Researcher: The target is a cyclic nucleotide-gated potassium channel from Granulosicoccus: MSIEDEYEILSRIELFESLESVQLKRLIFVSQRYQLQAGEYLFRQNDACNRVFAILQGECSVLVNTNHGEIALAVQGVGDLVGEMAAISGEPRNASIRANTACEVIGFEASDFISTVTNHPDTALMMMKILSERMAILRRQLDTLRNKQLNQ

The starting nanobody, numbered sequentially, is: QVQLQESGGGLVMTGGSLRLSCAVSGRTLSLKILAWFRQAPGKEREFVSGMRANGGSTYSADSVKDRFTISRDKTKNTVYLQMNSLKPEDTAVYYCAAVTLSLTGPVDNADNYYYWGQGTQVTVSS

Predicted starting complex, target first:
């Protein structure tokens, strides 16, 4: 995959929408590429967070460990950021990422990702908007679930 | 901050075809899942067809999977539902729906969709 192909995928990530092309290309230039086979883990829950990833090709599951084994919470695909929350918080990975298909991913050092977000006010604001919307959606889903339980 | 607007509904004879359109505006890069639901009078809203926004899998209800096709034109930010071999039981208001979170498993639960259009009426006459 060419750097131009990678740029086209990454420029469509909402968080990066407000970055100028030079800024996004710089981030791409210092990044690393990873190939995963189906079933392979990109990282596991509780691993130290050193990188943020974006999916260039394929599909991955977000998994968490429970007393009943590993369960899937979400699926992520082309153009999705993976592992950004741990980089922002400075905490270990709160979930595992496992390839459902053969995947190609691009990895950014956490410090380069954080610098990009914090040094560009419009990007930082976009991150806040994304998180706020995510919370509103999860809140609605939780309320729906609680209402169904109360109506039993 | 995603807005959905359906169009293309109308009256059609049994065996006919229609193509519904859903114009998507606002934060269109945030979309993860897009779907069509329908609601007939006196019935609950039911899943018709869905797709991942960035390509990949599509999903359809068994009652329509050989007749209806969901597709997307990213350059026009438009989702389509091609409906062929229409039957009177396909008469309903058709809704476009979307969500900005990835979902695990089938995309057929209306409670998982945050953004909804106003609907477009499809009437299939004999």
């Amino acid at each position: 995959m060419s750097i131009e192909d990678e740029y086209e995928i990454l420029s469509r990530i909402e968080l990066f929408e407000s970055l100028e092309s030079v800024q996004l290309k710089r981030l791409i230039f210092v990044s690393q590429r990873y190939q995963l086979q189906a079933g392979e883990y990109l990282f596991r829950q509780n691993d130290a967070c050193n990188r943020v990833f974006a999916i260039l090709q394929g599909e991955c599951s977000v998994l968490v460990n429970t007393n009943h084994g590993e369960i899937a919470l979400a699926v992520q695909g082309v153009g999705d950021l993976v592992g950004e929350m741990a980089a922002i918080s400075g905490e270990p990975r709160n979930a595992s990422i496992r390839a459902n298909t053969a995947c190609e991913v691009i990895g950014f050092e956490a410090s380069d990702f954080i610098s990009t977000v914090t040094n560009h006010p419009d990007t930082a604001l976009m991150m806040m908007k994304i998180l706020s919307e995510r919370m509103a959606i999860l809140r609605r889903q939780l309320d729906t679930l609680r209402n169904k339980q109360l109506n039993q | 901050q995603v807005q959905l607007q359906e169009s293309g509904g109308g009256l059609v004879m049994t065996g006919g075809s229609l193509r519904l359109s859903c114009a998507v505006s606002g934060r269109t890069l945030s979309l993860k899942i897009l779907a069509w639901f329908r609601q007939a009078p006196g019935k609950e809203r039911e899943f018709v067809s869905g797709m991942r926004a960035n390509g990949g899998s599509t999903y359809s209800a068994d009652s329509v999977k050989d007749r209806f096709t969901i597709s997307r034109d990213k350059t026009k930010n438009t989702v389509y539902l091609q409906m062929n071999s229409l039957k009177p039981e396909d008469t309903a208001v058709y809704y476009c729906a979307a969500v900005t979170l990835s979902l695990t498993g089938p995309v057929d639960n209306a409670d998982n969709y945050y953004y909804w259009g106003q609907g477009t009426q499809v009437t299939v006459s004999s």

Modeller: All structures and effects on binding here are computed predictions, not measurements.

Researcher: Does L29R+N112L in the binder impair binding to the target?

Modeller: No, predicted binding improves, and this mutant becomes the current lead. In CDR1, Leu29 rests against target Arg12, Glu14 and Glu17; arginine keeps the Glu17 contact and hydrogen-bonds to the target's Ser11 backbone. In CDR3, either residue at 112 only grazes target Gln141. A positive charge may suit the glutamates, but neither change can be credited alone.

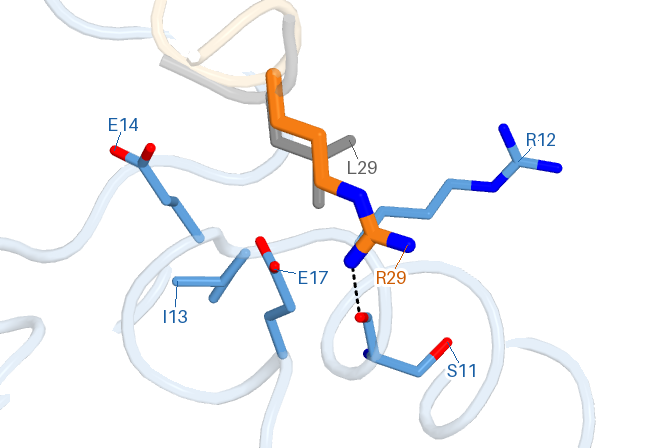
L29R beside target Ser11, Arg12, Glu14 and Glu17, with the old side chain gray, the new one orange and target residues blue. In every panel, a dashed line is a polar contact in that particular model; some don't hold up in repeat predictions, and the text doesn't count them.

Researcher: Can you tell me whether adding L103N damages the interface?

Modeller: Yes, predicted binding suffers greatly. Leu103 in CDR3 lightly brushes target Leu73, Ala74, Leu138 and Gln141, and with asparagine the binder cannot be placed reliably. These mostly nonpolar surroundings may be a poor home for an amide.

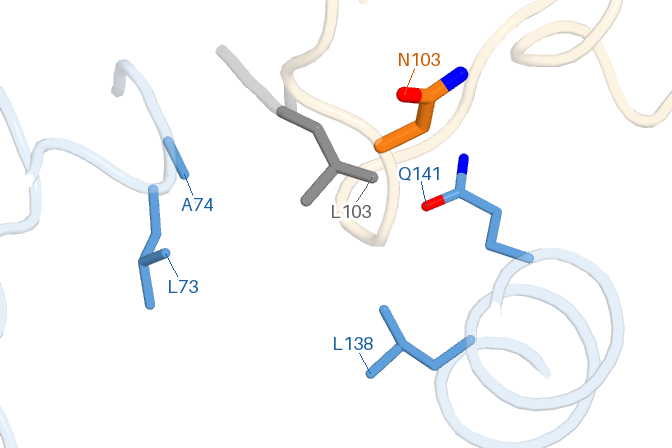
L103N, laid onto the current lead's pose, near target Leu73, Ala74, Leu138 and Gln141.

Researcher: Does S30L+Y115I compromise binding relative to the current lead?

Modeller: Yes, it is predicted to. Binder Leu30 settles against target Arg12 and Glu17, where serine made little contact, but Ile115 loses the tyrosine's hydrogen bond and packing with target Glu133. The binder shifts, and its Arg27 trades a salt bridge to target Glu14 for one to Glu17. Either change could be responsible.

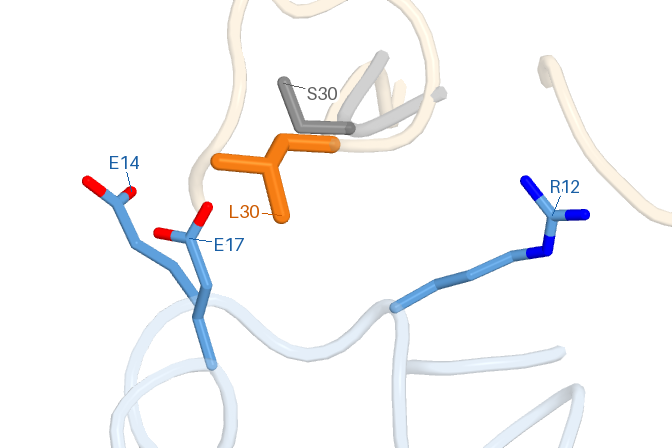
S30L near target Arg12, Glu14 and Glu17, with the old binder laid onto the new pose.

Researcher: Is S30T+Y114L predicted to improve on the current lead?

Modeller: No, it is a predicted step backward. Binder Thr30 gains packing against target Glu14. Binder Tyr114 lies against target Ile137 and Arg140, with its backbone bonded to the latter, whereas leucine contacts Glu133 instead. Losing that hold on the helix may matter, though the two effects are not separated.

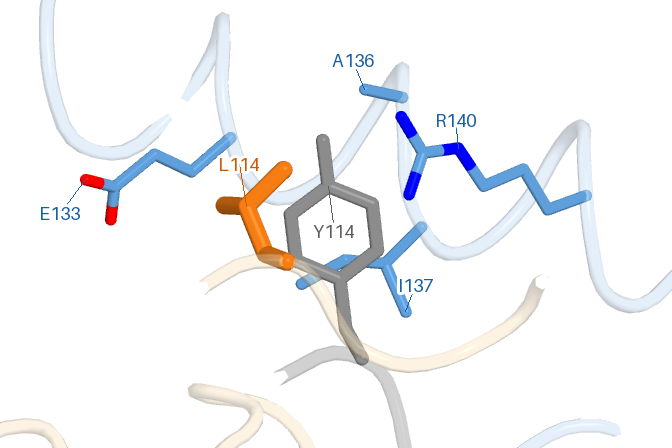
Y114L beside target Glu133, Ala136, Ile137 and Arg140.

Researcher: Does S30G+S102T make the association less stable?

Modeller: Yes, the modelled association is less stable. Ser102 in CDR3 hydrogen-bonds to the backbone of Val75, on a target strand, while threonine in this mutant only skims that strand. Binder Gly30 hardly reaches target Glu14 and might loosen CDR1. This pair alone cannot show which change is costly.

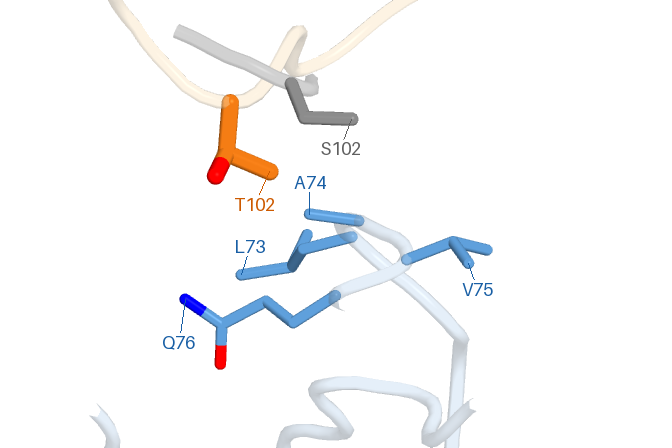
S102T near target Leu73, Ala74, Val75 and Gln76.

Researcher: Does Y115K impair binding?

Modeller: Yes, predicted binding is severely impaired. Binder Tyr115 both hydrogen-bonds to and leans on target Glu133, and lysine yields no dependable complex. Opposite charge apparently cannot replace the fit of the ring and its hydroxyl.

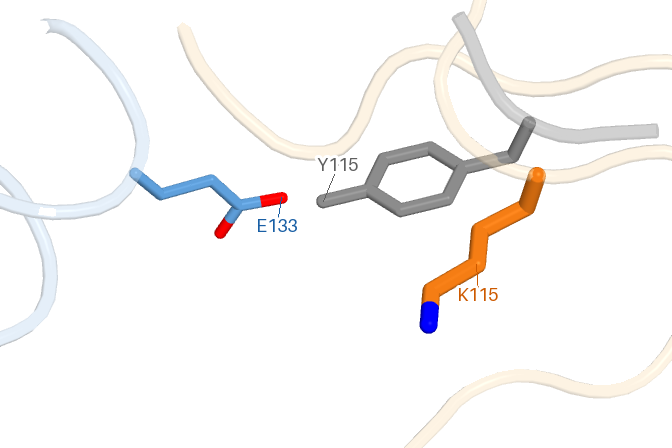
Y115K beside target Glu133.

Researcher: Would Y114I damage the interface?

Modeller: Yes, binding is expected to suffer. Isoleucine contacts target Glu133 and Ile137 but gives up the tyrosine's packing and backbone bond with Arg140. Binder Thr100 also loses its packing against target Glu133. As with leucine, a shorter aliphatic side chain seems unable to span this stretch of helix.

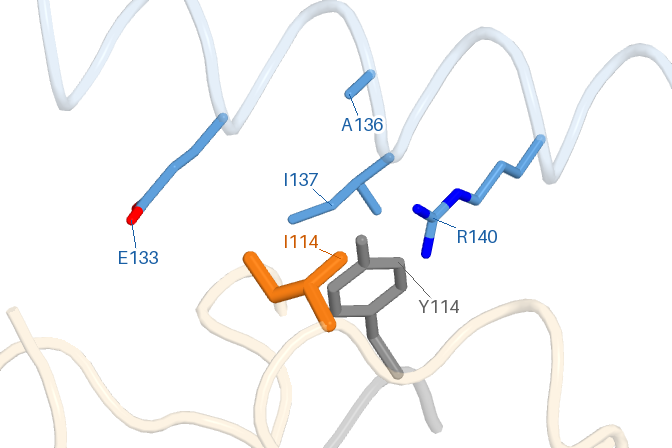
Y114I beside target Glu133, Ala136, Ile137 and Arg140.

Researcher: Does T100P compromise binding relative to the current lead?

Modeller: Yes, heavily, in the prediction. Thr100 in CDR3 sits against target Glu133 and hydrogen-bonds to it; with proline, the binder's placement is uncertain. Proline cannot donate a hydrogen bond and restricts the backbone, either of which could explain this.

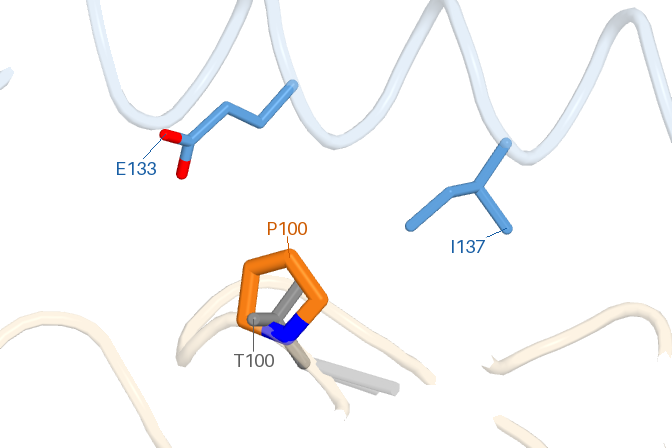
T100P near target Glu133 and Ile137.

Researcher: Is L101F+D111S predicted to be an improvement?

Modeller: No, it is a large predicted step backward. Binder Leu101 nestles against target Arg134, Ile137 and Leu138, and phenylalanine loses Leu138. Binder Ser111 touches target Thr144 but lacks the aspartate's salt bridge to Lys148. Hydrogen bonds to the target backbone at Val75 and Val78 also go. Added bulk, lost charge or both may be responsible.

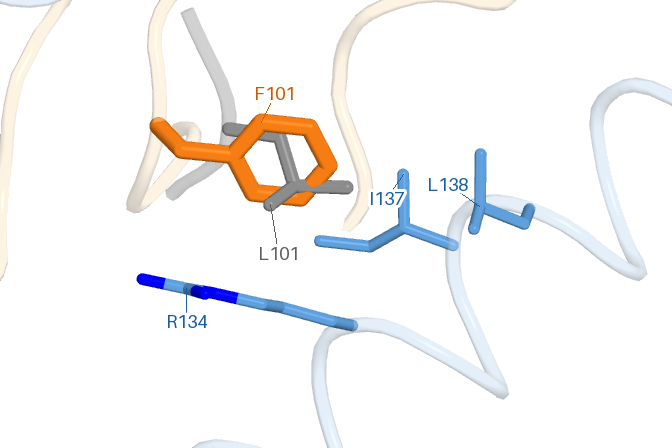
L101F beside target Arg134, Ile137 and Leu138.

Researcher: Does S102T alone make the association less stable?

Modeller: No, the modelled association becomes more stable, so S102T joins L29R+N112L in the current lead. Threonine keeps the backbone-to-backbone bond with target Val75, though serine's other bond there disappears. Among other gains and losses, binder Arg29 forms a salt bridge with target Glu17, and binder Thr104 bonds to the target's Ala74 backbone. Threonine's branching may favor strand pairing, and the earlier setback now points to S30G or the combination.

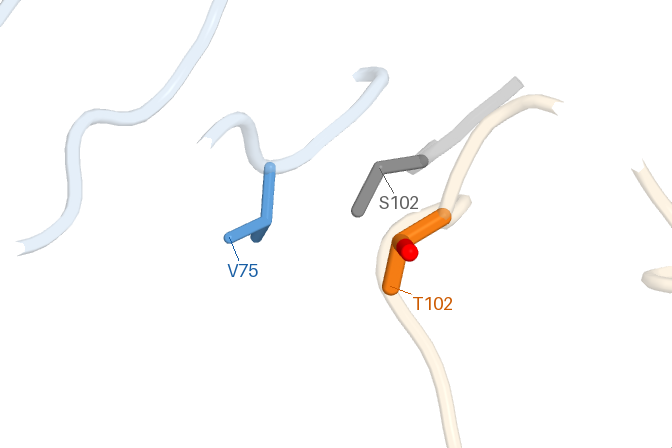
S102T beside target Val75.

Researcher: Does R27H impair binding?

Modeller: Yes, predicted binding falls sharply. Arg27 in CDR1 forms salt bridges with target Glu14 and Glu133 and lies along Lys129 and Ile130. Histidine gives no trustworthy arrangement, probably because it is too short and too weakly charged to link both glutamates.

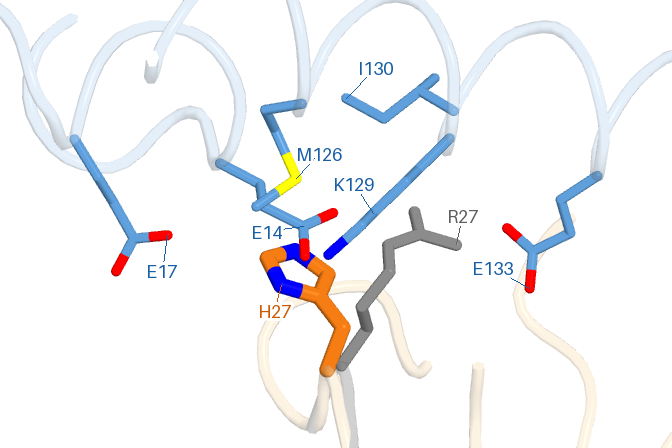
R27H, laid onto the current lead's pose, near target Glu14, Lys129, Ile130 and Glu133.

Researcher: Can you tell me whether D111Y damages the interface?

Modeller: No, predicted binding benefits greatly, and this mutant becomes the current lead. Just before the change, binder Asp111 offers only a backbone hydrogen bond to target Arg140. Tyrosine keeps it, packs against Arg140 and hydrogen-bonds to target Asp143. The ring plausibly gives the arginine a broad surface, while the hydroxyl suits an acid that aspartate would repel.

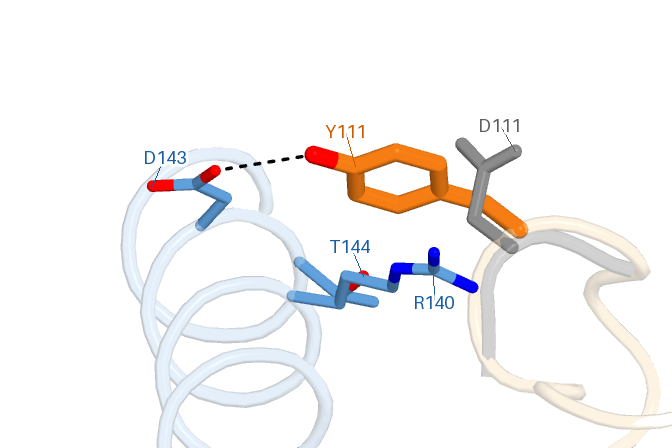
D111Y near target Arg140, Asp143 and Thr144, with the old binder laid onto the new pose.

Researcher: Does L101K+L103N compromise binding relative to that lead?

Modeller: Yes, predicted binding is far worse. Together, the leucines cover target Arg134, Ile137, Leu138 and Gln141. The mutant docks differently, with its Lys101 forming salt bridges to target Glu14 and Glu133 and its Asn103 bonding to the target's Val75 backbone. These polar contacts apparently cannot make up for the hydrophobic packing.

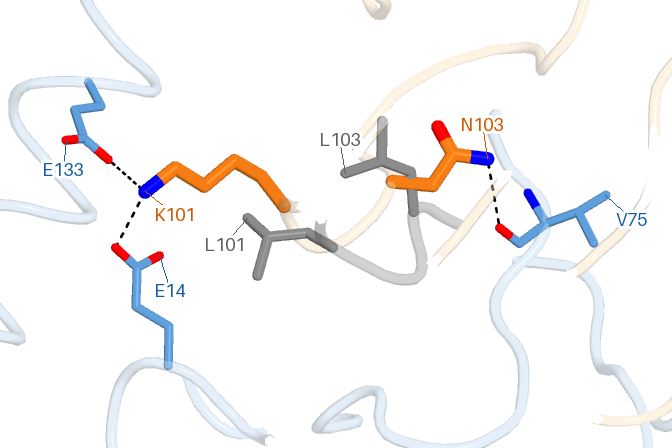
L101K+L103N near target Glu14, Val75 and Glu133, with the old binder laid onto the new pose.

Researcher: Is Y113S predicted to improve on the current lead?

Modeller: No, it is a major predicted setback, with no reliable docking. Binder Tyr113 bonds to target Arg140 through its backbone, which serine could also do, so the contacts do not explain the result. The ring may support CDR3's shape.

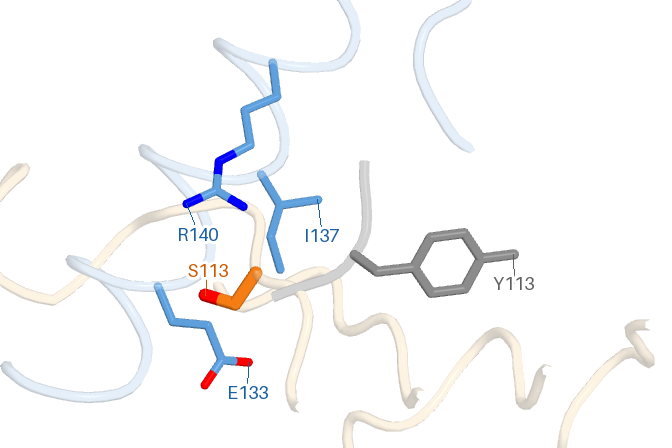
Y113S, laid onto the current lead's pose, near target Glu133, Ile137 and Arg140.

Researcher: Does L103M+Y111L make the association less stable?

Modeller: Yes, the modelled association is much less stable, and its geometry is uncertain. Binder Leu103 fits against target Ile137 and Gln141, and binder Tyr111 engages target Arg140 and Asp143. Methionine alters the shape at 103, and leucine removes the ring and hydroxyl at 111; either could account for the loss.

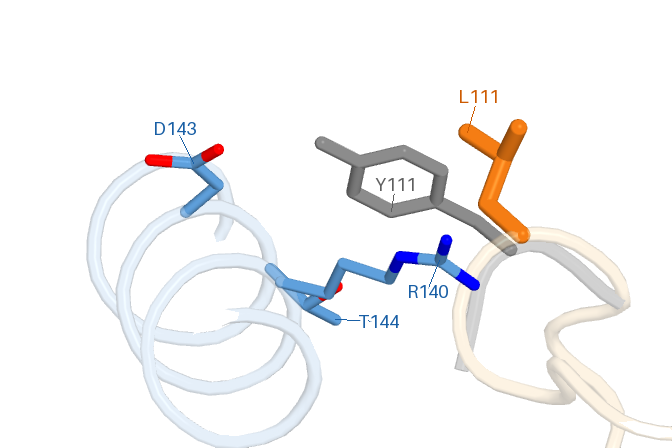
Y111L, laid onto the current lead's pose, near target Arg140, Asp143 and Thr144.

Researcher: Does R29P impair binding?

Modeller: No, predicted binding is about the same, and the current lead keeps Arg29. Proline loses the salt bridge to target Glu17 and scarcely contacts it, suggesting that this bridge is dispensable here.

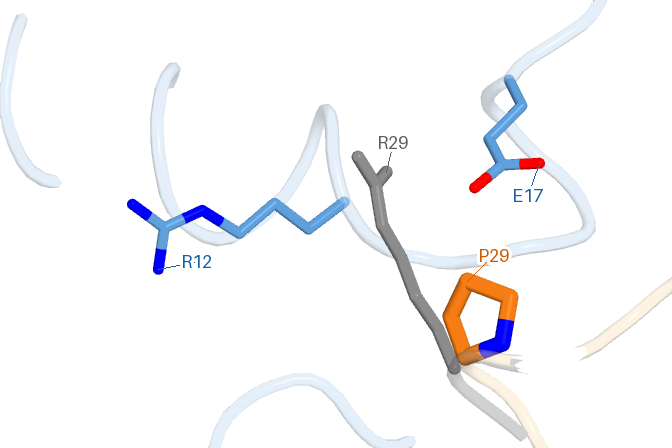
R29P near target Arg12 and Glu17.

Researcher: Which design is best overall?

Modeller: The one with L29R+S102T+D111Y+N112L, confidently modelled and predicted to bind far better than the start: QVQLQESGGGLVMTGGSLRLSCAVSGRTRSLKILAWFRQAPGKEREFVSGMRANGGSTYSADSVKDRFTISRDKTKNTVYLQMNSLKPEDTAVYYCAAVTLTLTGPVDNAYLYYYWGQGTQVTVSS

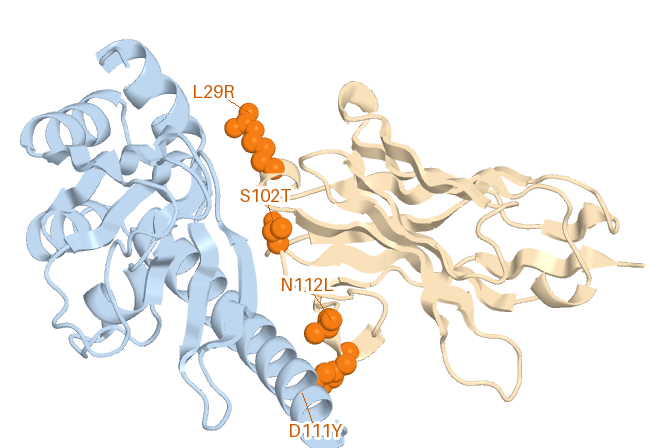
The final complex, with the target pale blue, the binder pale orange and side chains that differ from the start as orange spheres.

Researcher: What does this target want from a binder?

Modeller: The predictions favor a CDR3 that covers the target helix from Glu133 to Asp143 while pairing with the strand from Ala72 to Val75. On the binder, that means leucines at 101 and 103 around target Ile137, and threonines at 102 and 104 along the strand, though 104 is never varied. Binder Thr100 and Tyr115 supply hydrogen bonds to target Glu133, and the binder's long, positive Arg27 links that glutamate to target Glu14. Tyrosine is also favored at binder 111, for target Arg140 and Asp143, and at binder 113 and 114, while position 29 looks more tolerant.

The predictions argue against making those leucines polar, replacing the tyrosines with nonaromatic residues, shortening Arg27 or putting proline at 100. Changes at binder Ser30 also warrant caution, although they appear only in pairs.